Scientist: What surface of the target does this minibinder cover?

Colleague: A mostly helical face of a globin domain-containing protein from Planctomycetota, where leucines lie among polar and charged side chains. Every verdict on binding comes from a prediction, and the structures too are computed rather than measured.

Scientist: The target sequence is: MMYESPSSRPNAIDDVTASYHRCRASDDFIGTFYKKFLSKSPEVADKFLHTDFTRQKLMLRESLLSMLTYNLGSEDARQELERLAERHSHRGIDIPPRLYDYWLDALCEAIEAHDPEYSPELADSWRAAMQAGIDLIVSKY

The 68-residue starting binder is: PEYEMDVDGMSPEDAIDYAEAFFGDDFLPADADDPEQFKKNLKKAKKGIKAYLRRVKLLEEHYERIKQ

Folding the sequences together gives this model.
């Protein structure tokens, strides 16, 4: 059997939207994300050494919203992601592109911990849904 | 000057939380003695909150559609 193309089968944004709503019912979801993200490498931990995590958790929630709605064609989301891209570039706080792999890994681990309907296919959908926004951000590095 | 941020579908507390998270240092009044800069910051925050609410509405409408 030839496996079907991911782009022609699951609507990744549909599965991810439902998963997001299951996960956001728990404040622990975002806390779990940062616990896992900060443990991915000393480079990540150093970027967050003096961070106010109350504010940082709100910013992640807003970033996820922009990433998801970008997949739905939102011009507001595109404009926000371009603002984030400039801030994350070498002209701003300088988040090297390789750290987004750690970000994606931590996100999928947090989803696994908080979504009772988690599956490897769901994780693939999340990575695909996030990649478009990450590609935009990295393209402006 | 108005201290209450009234944006469709968002409580004042949520609007303040969004503005602080999203605009950070740019949102907070830099100088209480500069009302023109405060008005500009408030206008910018209201615009950002409206764009945020459009994104929230879009995602919620999508979720409601796929639930059925």
């Amino acid at each position: 059997m030839m496996y079907e193309s991911p782009s022609s089968r699951p609507n990744a944004i549909d599965d991810v939207t439902a998963s997001y709503h299951r996960c956001r019912a728990s404040d622990d979801f975002i806390g779990t994300f940062y616990k896992k993200f900060l443990s991915k490498s000393p480079e990540v931990a150093d970027k967050f050494l003096h961070t106010d995590f109350t504010r940082q958790k709100l910013m992640l929630r807003e970033s996820l919203l922009s990433m998801l709605t970008y997949n739905l064609g939102s011009e507001d989301a595109r404009q926000e992601l371009e603002r984030l891209a400039e801030r994350h570039s070498h002209r701003g706080i300088d988040i090297p592109p390789r750290l987004y792999d750690y970000w994606l890994d931590a996100l999928c681990e947090a989803i696994e911990a908080h979504d009772p309907e988690y599956s490897p296919e769901l994780a693939d959908s999340w990575r695909a849904a996030m990649q478009a926004g990450i590609d935009l951000i990295v393209s402006k590095y | 000057p108005e201290y209450e941020m009234d944006v469709d579908g968002m409580s004042p507390e949520d609007a303040i939380d969004y503005a602080e998270a999203f605009f950070g240092d740019d949102f907070l009044p830099a100088d209480a003695d500069d009302p023109e800069q405060f008005k500009k910051n408030l206008k910018k925050a209201k615009k950002g909150i409206k764009a945020y609410l459009r994104r929230v509405k879009l995602l919620e409408e999508h979720y409601e559609r796929i639930k059925q």

Call the best design so far the incumbent, and compare each variant with it. What does leucine 59 to valine do, in the binder's second helix?

Colleague: It is predicted to be neutral. Leu59 rests against the target's Thr17, Tyr20, Leu65 and Leu68. The shorter valine keeps Tyr20 and Leu65, which apparently suffices, but leucine stays.

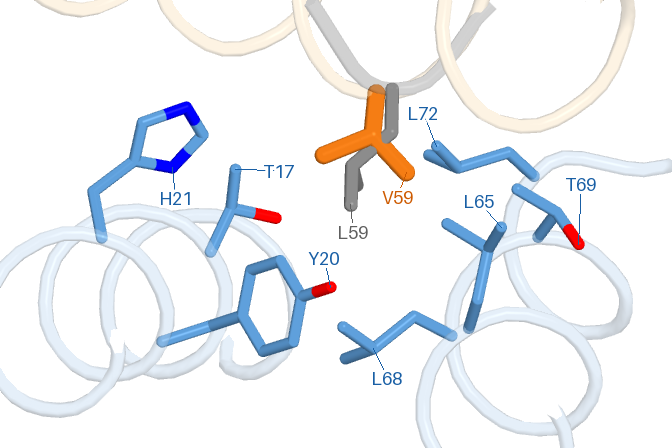
Leucine 59 to valine, with the old side chain gray, the new one orange, and target residues including Tyr20 and Leu65 blue. Throughout, dashed lines are the polar contacts of just the one model drawn; some don't hold up in repeat predictions, and the text doesn't count them.

Scientist: And phenylalanine 22 to glutamate, in the first helix?

Colleague: That variant ranks worse. Phe22 lies against the target's Glu62 and Glu80, whereas with glutamate the binder cannot be placed reliably. Repulsion between the acids is a plausible cause.

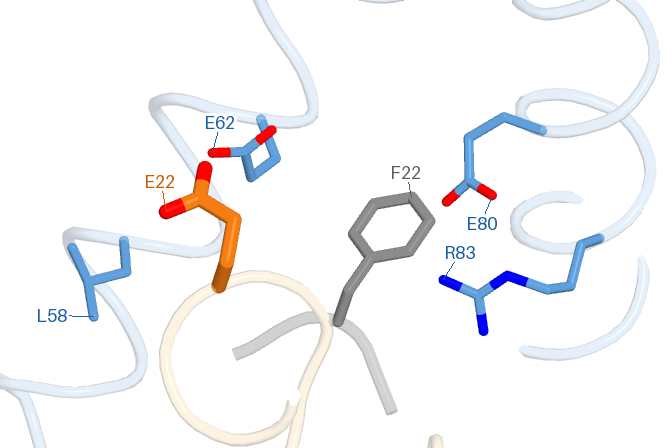
Phenylalanine 22 to glutamate, overlaid on the earlier pose, near target Glu62 and Glu80.

Scientist: What about phenylalanine 22 to tyrosine?

Colleague: It ranks about level with the incumbent. Tyrosine keeps the contact with target Glu62, though not Glu80, so an aromatic ring may be enough here. Phe22 remains.

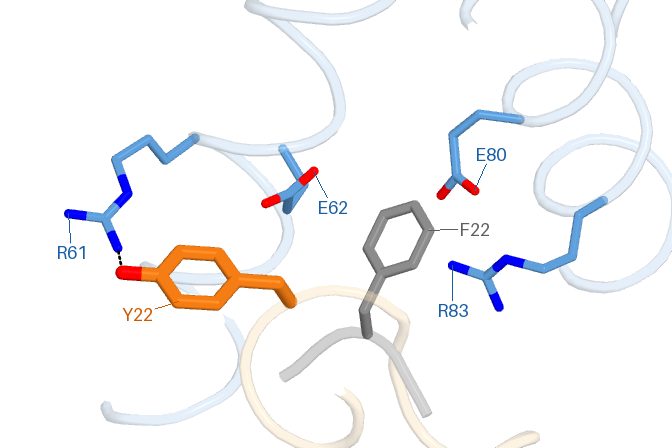
Phenylalanine 22 to tyrosine, with target Arg61, Glu62, Glu80 and Arg83.

Scientist: How does arginine 55 to histidine fare, in the binder's second helix?

Colleague: It is predicted to weaken binding greatly. Arginine stretches across the target's Leu65, Thr69, Asp76 and Ala77, while the histidine variant has no dependable placement. A short, rigid ring probably cannot follow the same path.

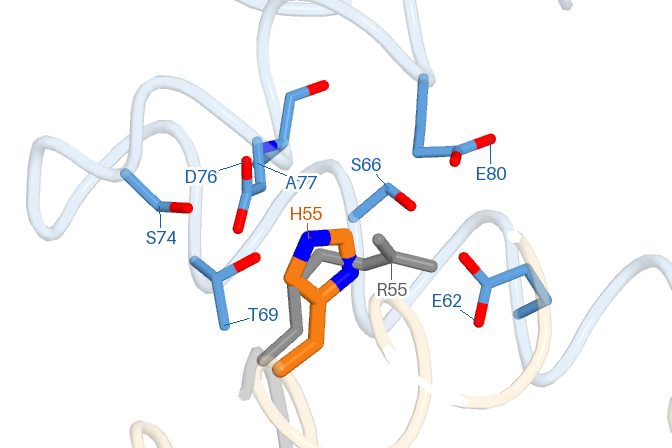
Binder arginine 55 to histidine, near target Thr69, Asp76 and Ala77.

Scientist: Further along that helix, tyrosine 63 to arginine?

Colleague: Predicted binding is essentially unchanged. Tyr63 covers the target's Thr17, Ala18 and His21, and arginine meets only His21, suggesting that the ring's wider coverage adds little.

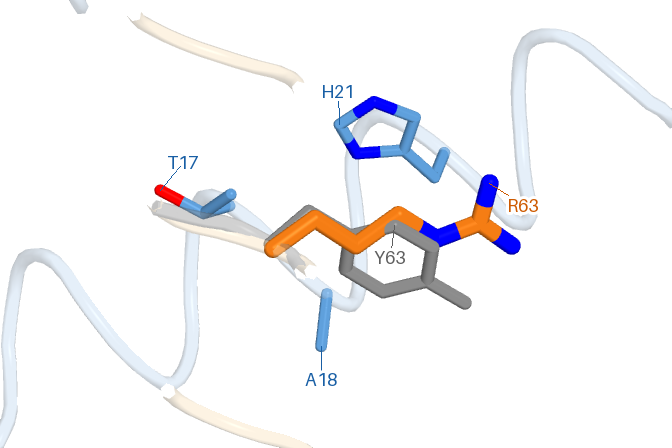
Tyrosine 63 to arginine, with target Thr17, Ala18 and His21.

Scientist: And tyrosine 63 to glutamine?

Colleague: This is also predicted to be neutral. Glutamine retains only target His21, and the binder's Glu60 loses its hydrogen bond to that histidine without evident cost.

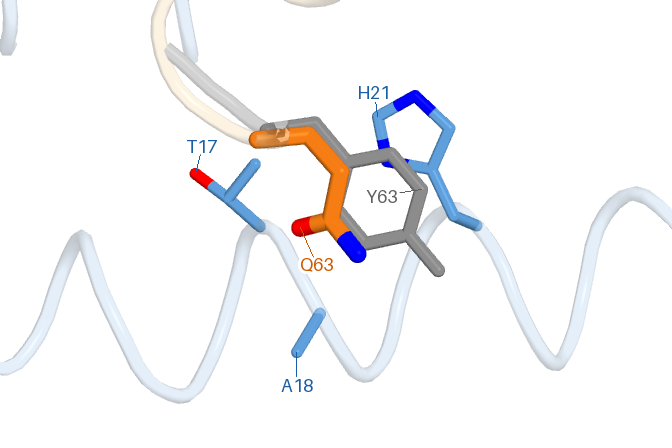
Tyrosine 63 to glutamine, beside target Thr17, Ala18 and His21.

Scientist: What happens with leucine 58 to glutamine?

Colleague: The variant is a poorer predicted binder. From the second helix, Leu58 nestles against the target's Thr69, Leu72 and Ser74. Glutamine makes no lasting contact, and the binder sits differently. A polar amide likely suits this partly hydrophobic patch less well.

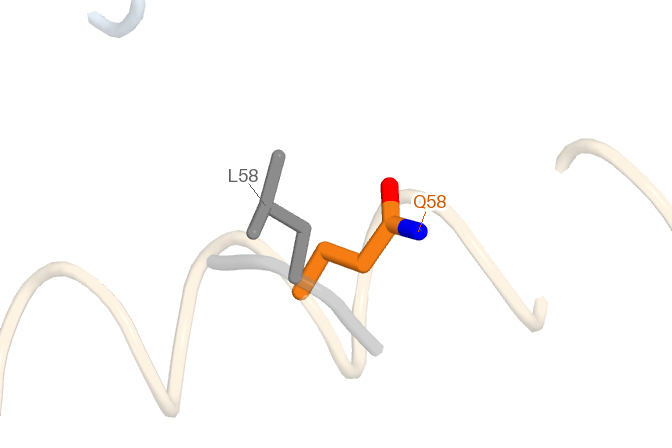
Leucine 58 to glutamine, with the old binder overlaid on the new pose.

Scientist: In the binder's loop, glycine 24 to aspartate?

Colleague: The ranking hardly moves. Either residue only grazes the target's Arg55. The binder's Asp17 gains contact with target Leu58, but the starting design remains the incumbent.

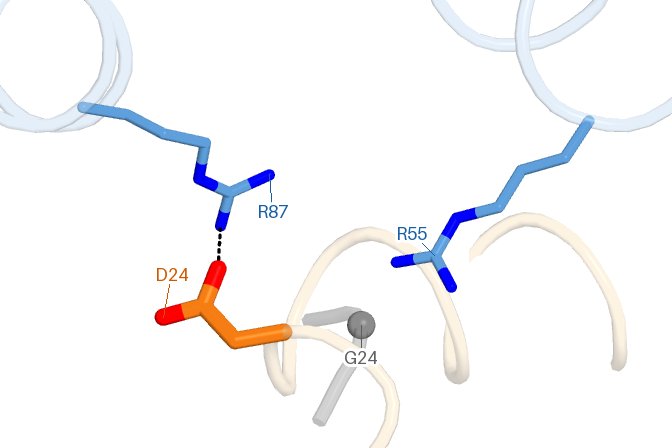
Glycine 24 to aspartate, the old binder overlaid on the new pose, with target Arg55 and Arg87.

Scientist: What of tyrosine 63 to glutamate?

Colleague: It is predicted to bind about as well. Glutamate keeps target Thr17 and trades Ala18 and His21 for a salt bridge to target Arg24, while binder Glu60 loses its hydrogen bond to His21. The gains and losses may cancel.

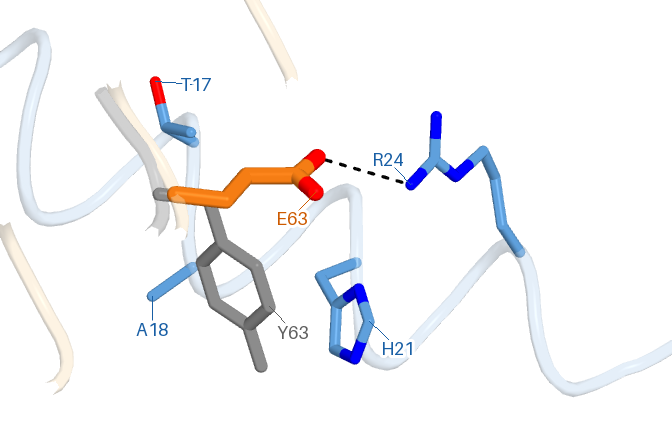
Tyrosine 63 to glutamate, with target Thr17, Ala18, His21 and Arg24.

Scientist: And the binder's arginine 55 to methionine?

Colleague: That is predicted to strengthen binding, and the variant becomes the incumbent. Methionine keeps the target's Leu65, Thr69, Asp76 and Ala77 and adds Ser66. Flexible like arginine but uncharged, it may be easier to bury there. Elsewhere, binder Glu20 gains a salt bridge to the target's own Arg55.

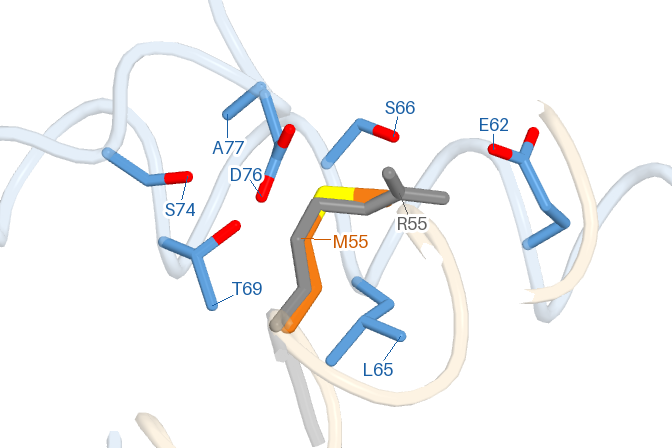
Binder arginine 55 to methionine, near target Leu65, Ser66, Thr69, Asp76 and Ala77.

Scientist: With Met55 in place, what does glycine 24 to threonine do?

Colleague: It ranks far worse. Glycine brushes the target's Met59, and threonine brushes its Arg55. The binder shifts, and its Phe22 leaves target Glu62. Since aspartate is tolerated, albeit in the starting design, threonine's branching next to the backbone may be what disturbs the loop.

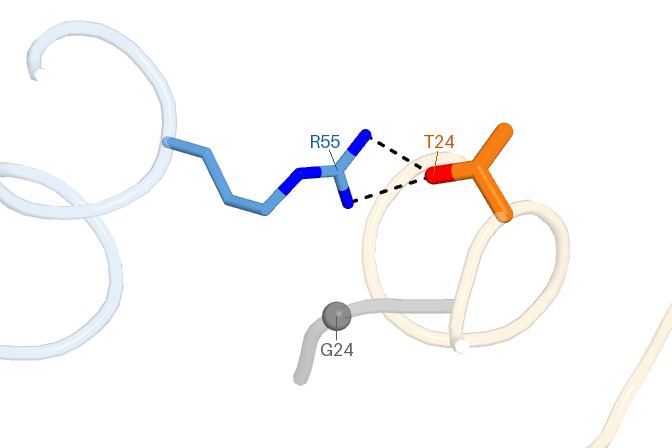
Glycine 24 to threonine, the old binder overlaid on the new pose, with target Arg55.

Scientist: How about proline 29 to serine, also in the loop?

Colleague: The edit is predicted to be deleterious. Neither residue touches the target consistently, so contacts do not explain it. Proline's rigidity might help shape the loop.

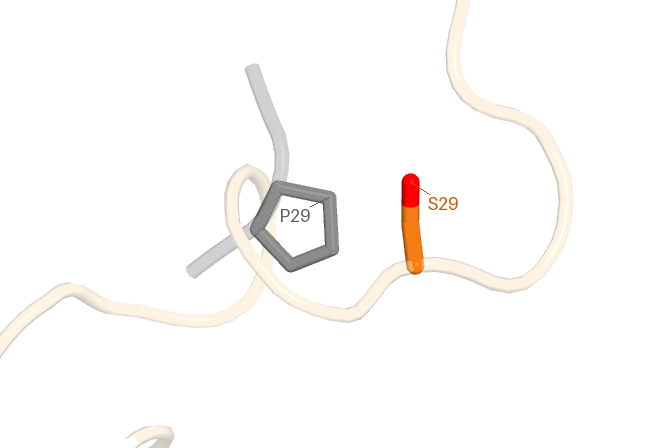
Proline 29 to serine, with the old binder overlaid on the new pose.

Scientist: And tyrosine 63 to lysine?

Colleague: This is a better predicted binder, so Lys63 joins Met55 in the incumbent. Of tyrosine's target partners, lysine keeps only His21. Elsewhere, binder Asp26, Phe27 and Leu59 gain contacts with target Arg87, Arg83 and Thr69, respectively, while binder Glu20, Asp25 and Glu60 lose salt bridges to target Arg55, Arg87 and Arg24. The benefit may come from that rearrangement. Charge alone is a doubtful explanation, since arginine is predicted to be neutral here in the starting design.

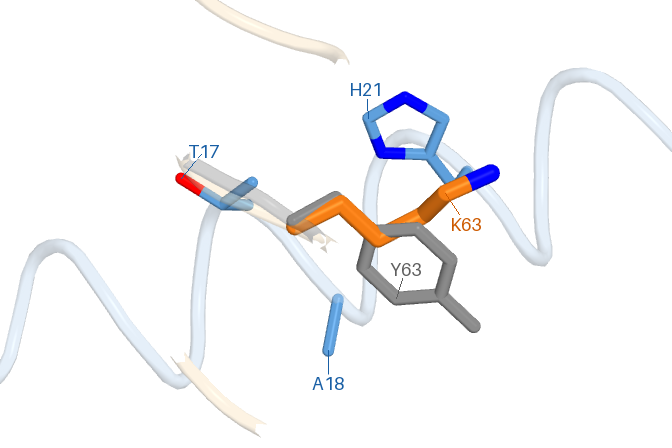
Tyrosine 63 to lysine, with target Thr17, Ala18 and His21.

Scientist: What does methionine 55 to phenylalanine do?

Colleague: It is predicted to bind far worse. The ring keeps target Leu65 and Thr69 but exchanges Ser66, Asp76 and Ala77 for Thr17, Leu68 and Leu72, and the binder docks differently. As with histidine, a ring seems ill suited to a site that accepts slender, flexible chains.

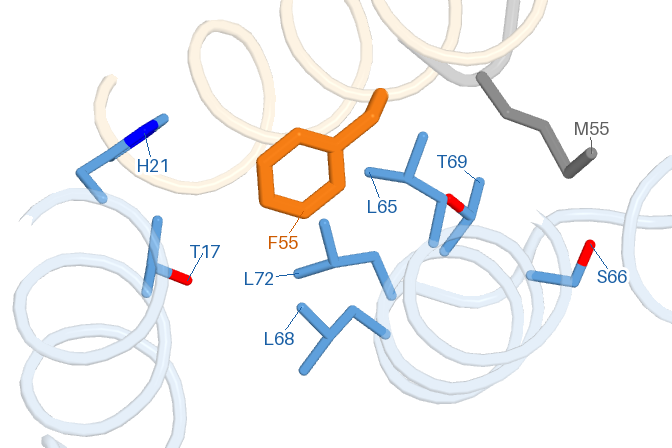
Methionine 55 to phenylalanine, near target Thr17, Leu65, Leu68, Thr69 and Leu72.

Scientist: In the second helix, histidine 62 to glutamine?

Colleague: That is predicted to be strongly deleterious. Both residues hydrogen-bond to the target's Asp14 and touch Thr17 and Leu72, so the local contacts leave this unexplained. Elsewhere, binder Leu59 loses its packing against target Thr17 and His21, and binder Glu60 its hydrogen bond to His21. New contacts apparently fail to compensate: binder Glu2 pairs with target Arg24, binder Phe23 meets target Glu80, and Leu59 makes a backbone hydrogen bond to His21.

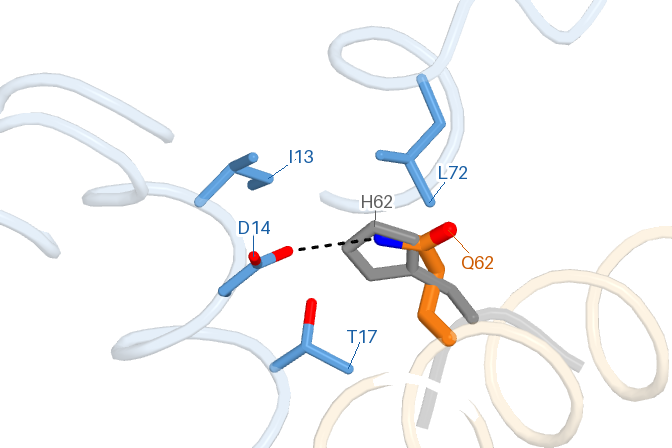
Histidine 62 to glutamine, with target Ile13, Asp14, Thr17 and Leu72.

Scientist: And histidine 62 to arginine?

Colleague: The variant is a much poorer predicted binder. Histidine engages target Asp14, Thr17 and Leu72, whereas with arginine the binder's position is uncertain. Together with glutamine, this suggests that the compact ring matters beyond its hydrogen bond.

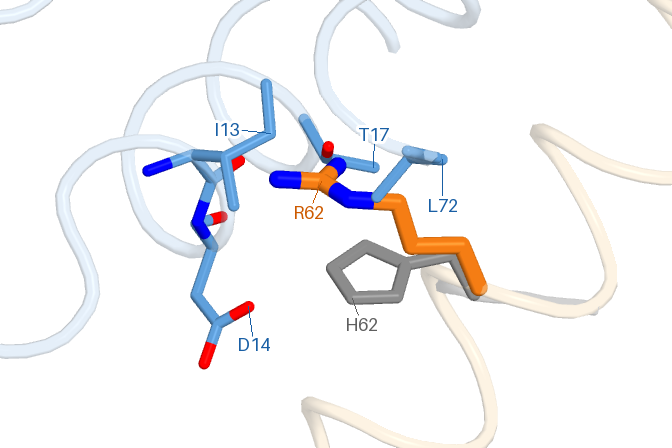
Histidine 62 to arginine, overlaid on the earlier pose, near target Asp14, Thr17 and Leu72.

Scientist: Which design ranks best overall?

Colleague: The one carrying arginine 55 to methionine and tyrosine 63 to lysine. It ranks far better than the start, and its interface is predicted with confidence. Its sequence is: PEYEMDVDGMSPEDAIDYAEAFFGDDFLPADADDPEQFKKNLKKAKKGIKAYLRMVKLLEEHKERIKQ

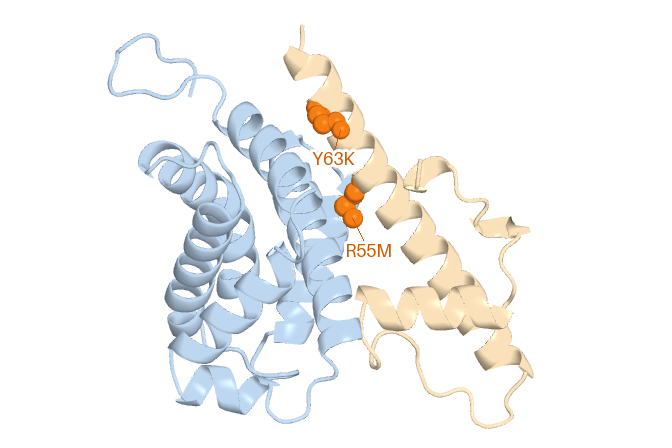
The final complex, target pale blue and binder pale orange, with the edited Met55 and Lys63 side chains as orange spheres.

Scientist: So what does this target want from a binder?

Colleague: The predictions favor a helix laying nonpolar side chains across the target's Leu65, Thr69 and Leu72. On the binder, that means flexible methionine at 55, leucine at 58, and leucine or valine at 59. Alongside them, they favor histidine at 62, hydrogen-bonded to target Asp14. Binder position 63 accepts varied side chains, with lysine in the best design.

Outside that helix, they favor an aromatic residue at binder position 22 and a loop that keeps Pro29, with glycine, or possibly aspartate, at 24. The loop's Asp25 and Asp26 pair with target Arg55 and Arg87 in the final model, though no variant tests them directly. The binder residues the predictions advise against are rings at 55, glutamine at 58, glutamine or arginine at 62, glutamate at 22, threonine at 24 and serine at 29.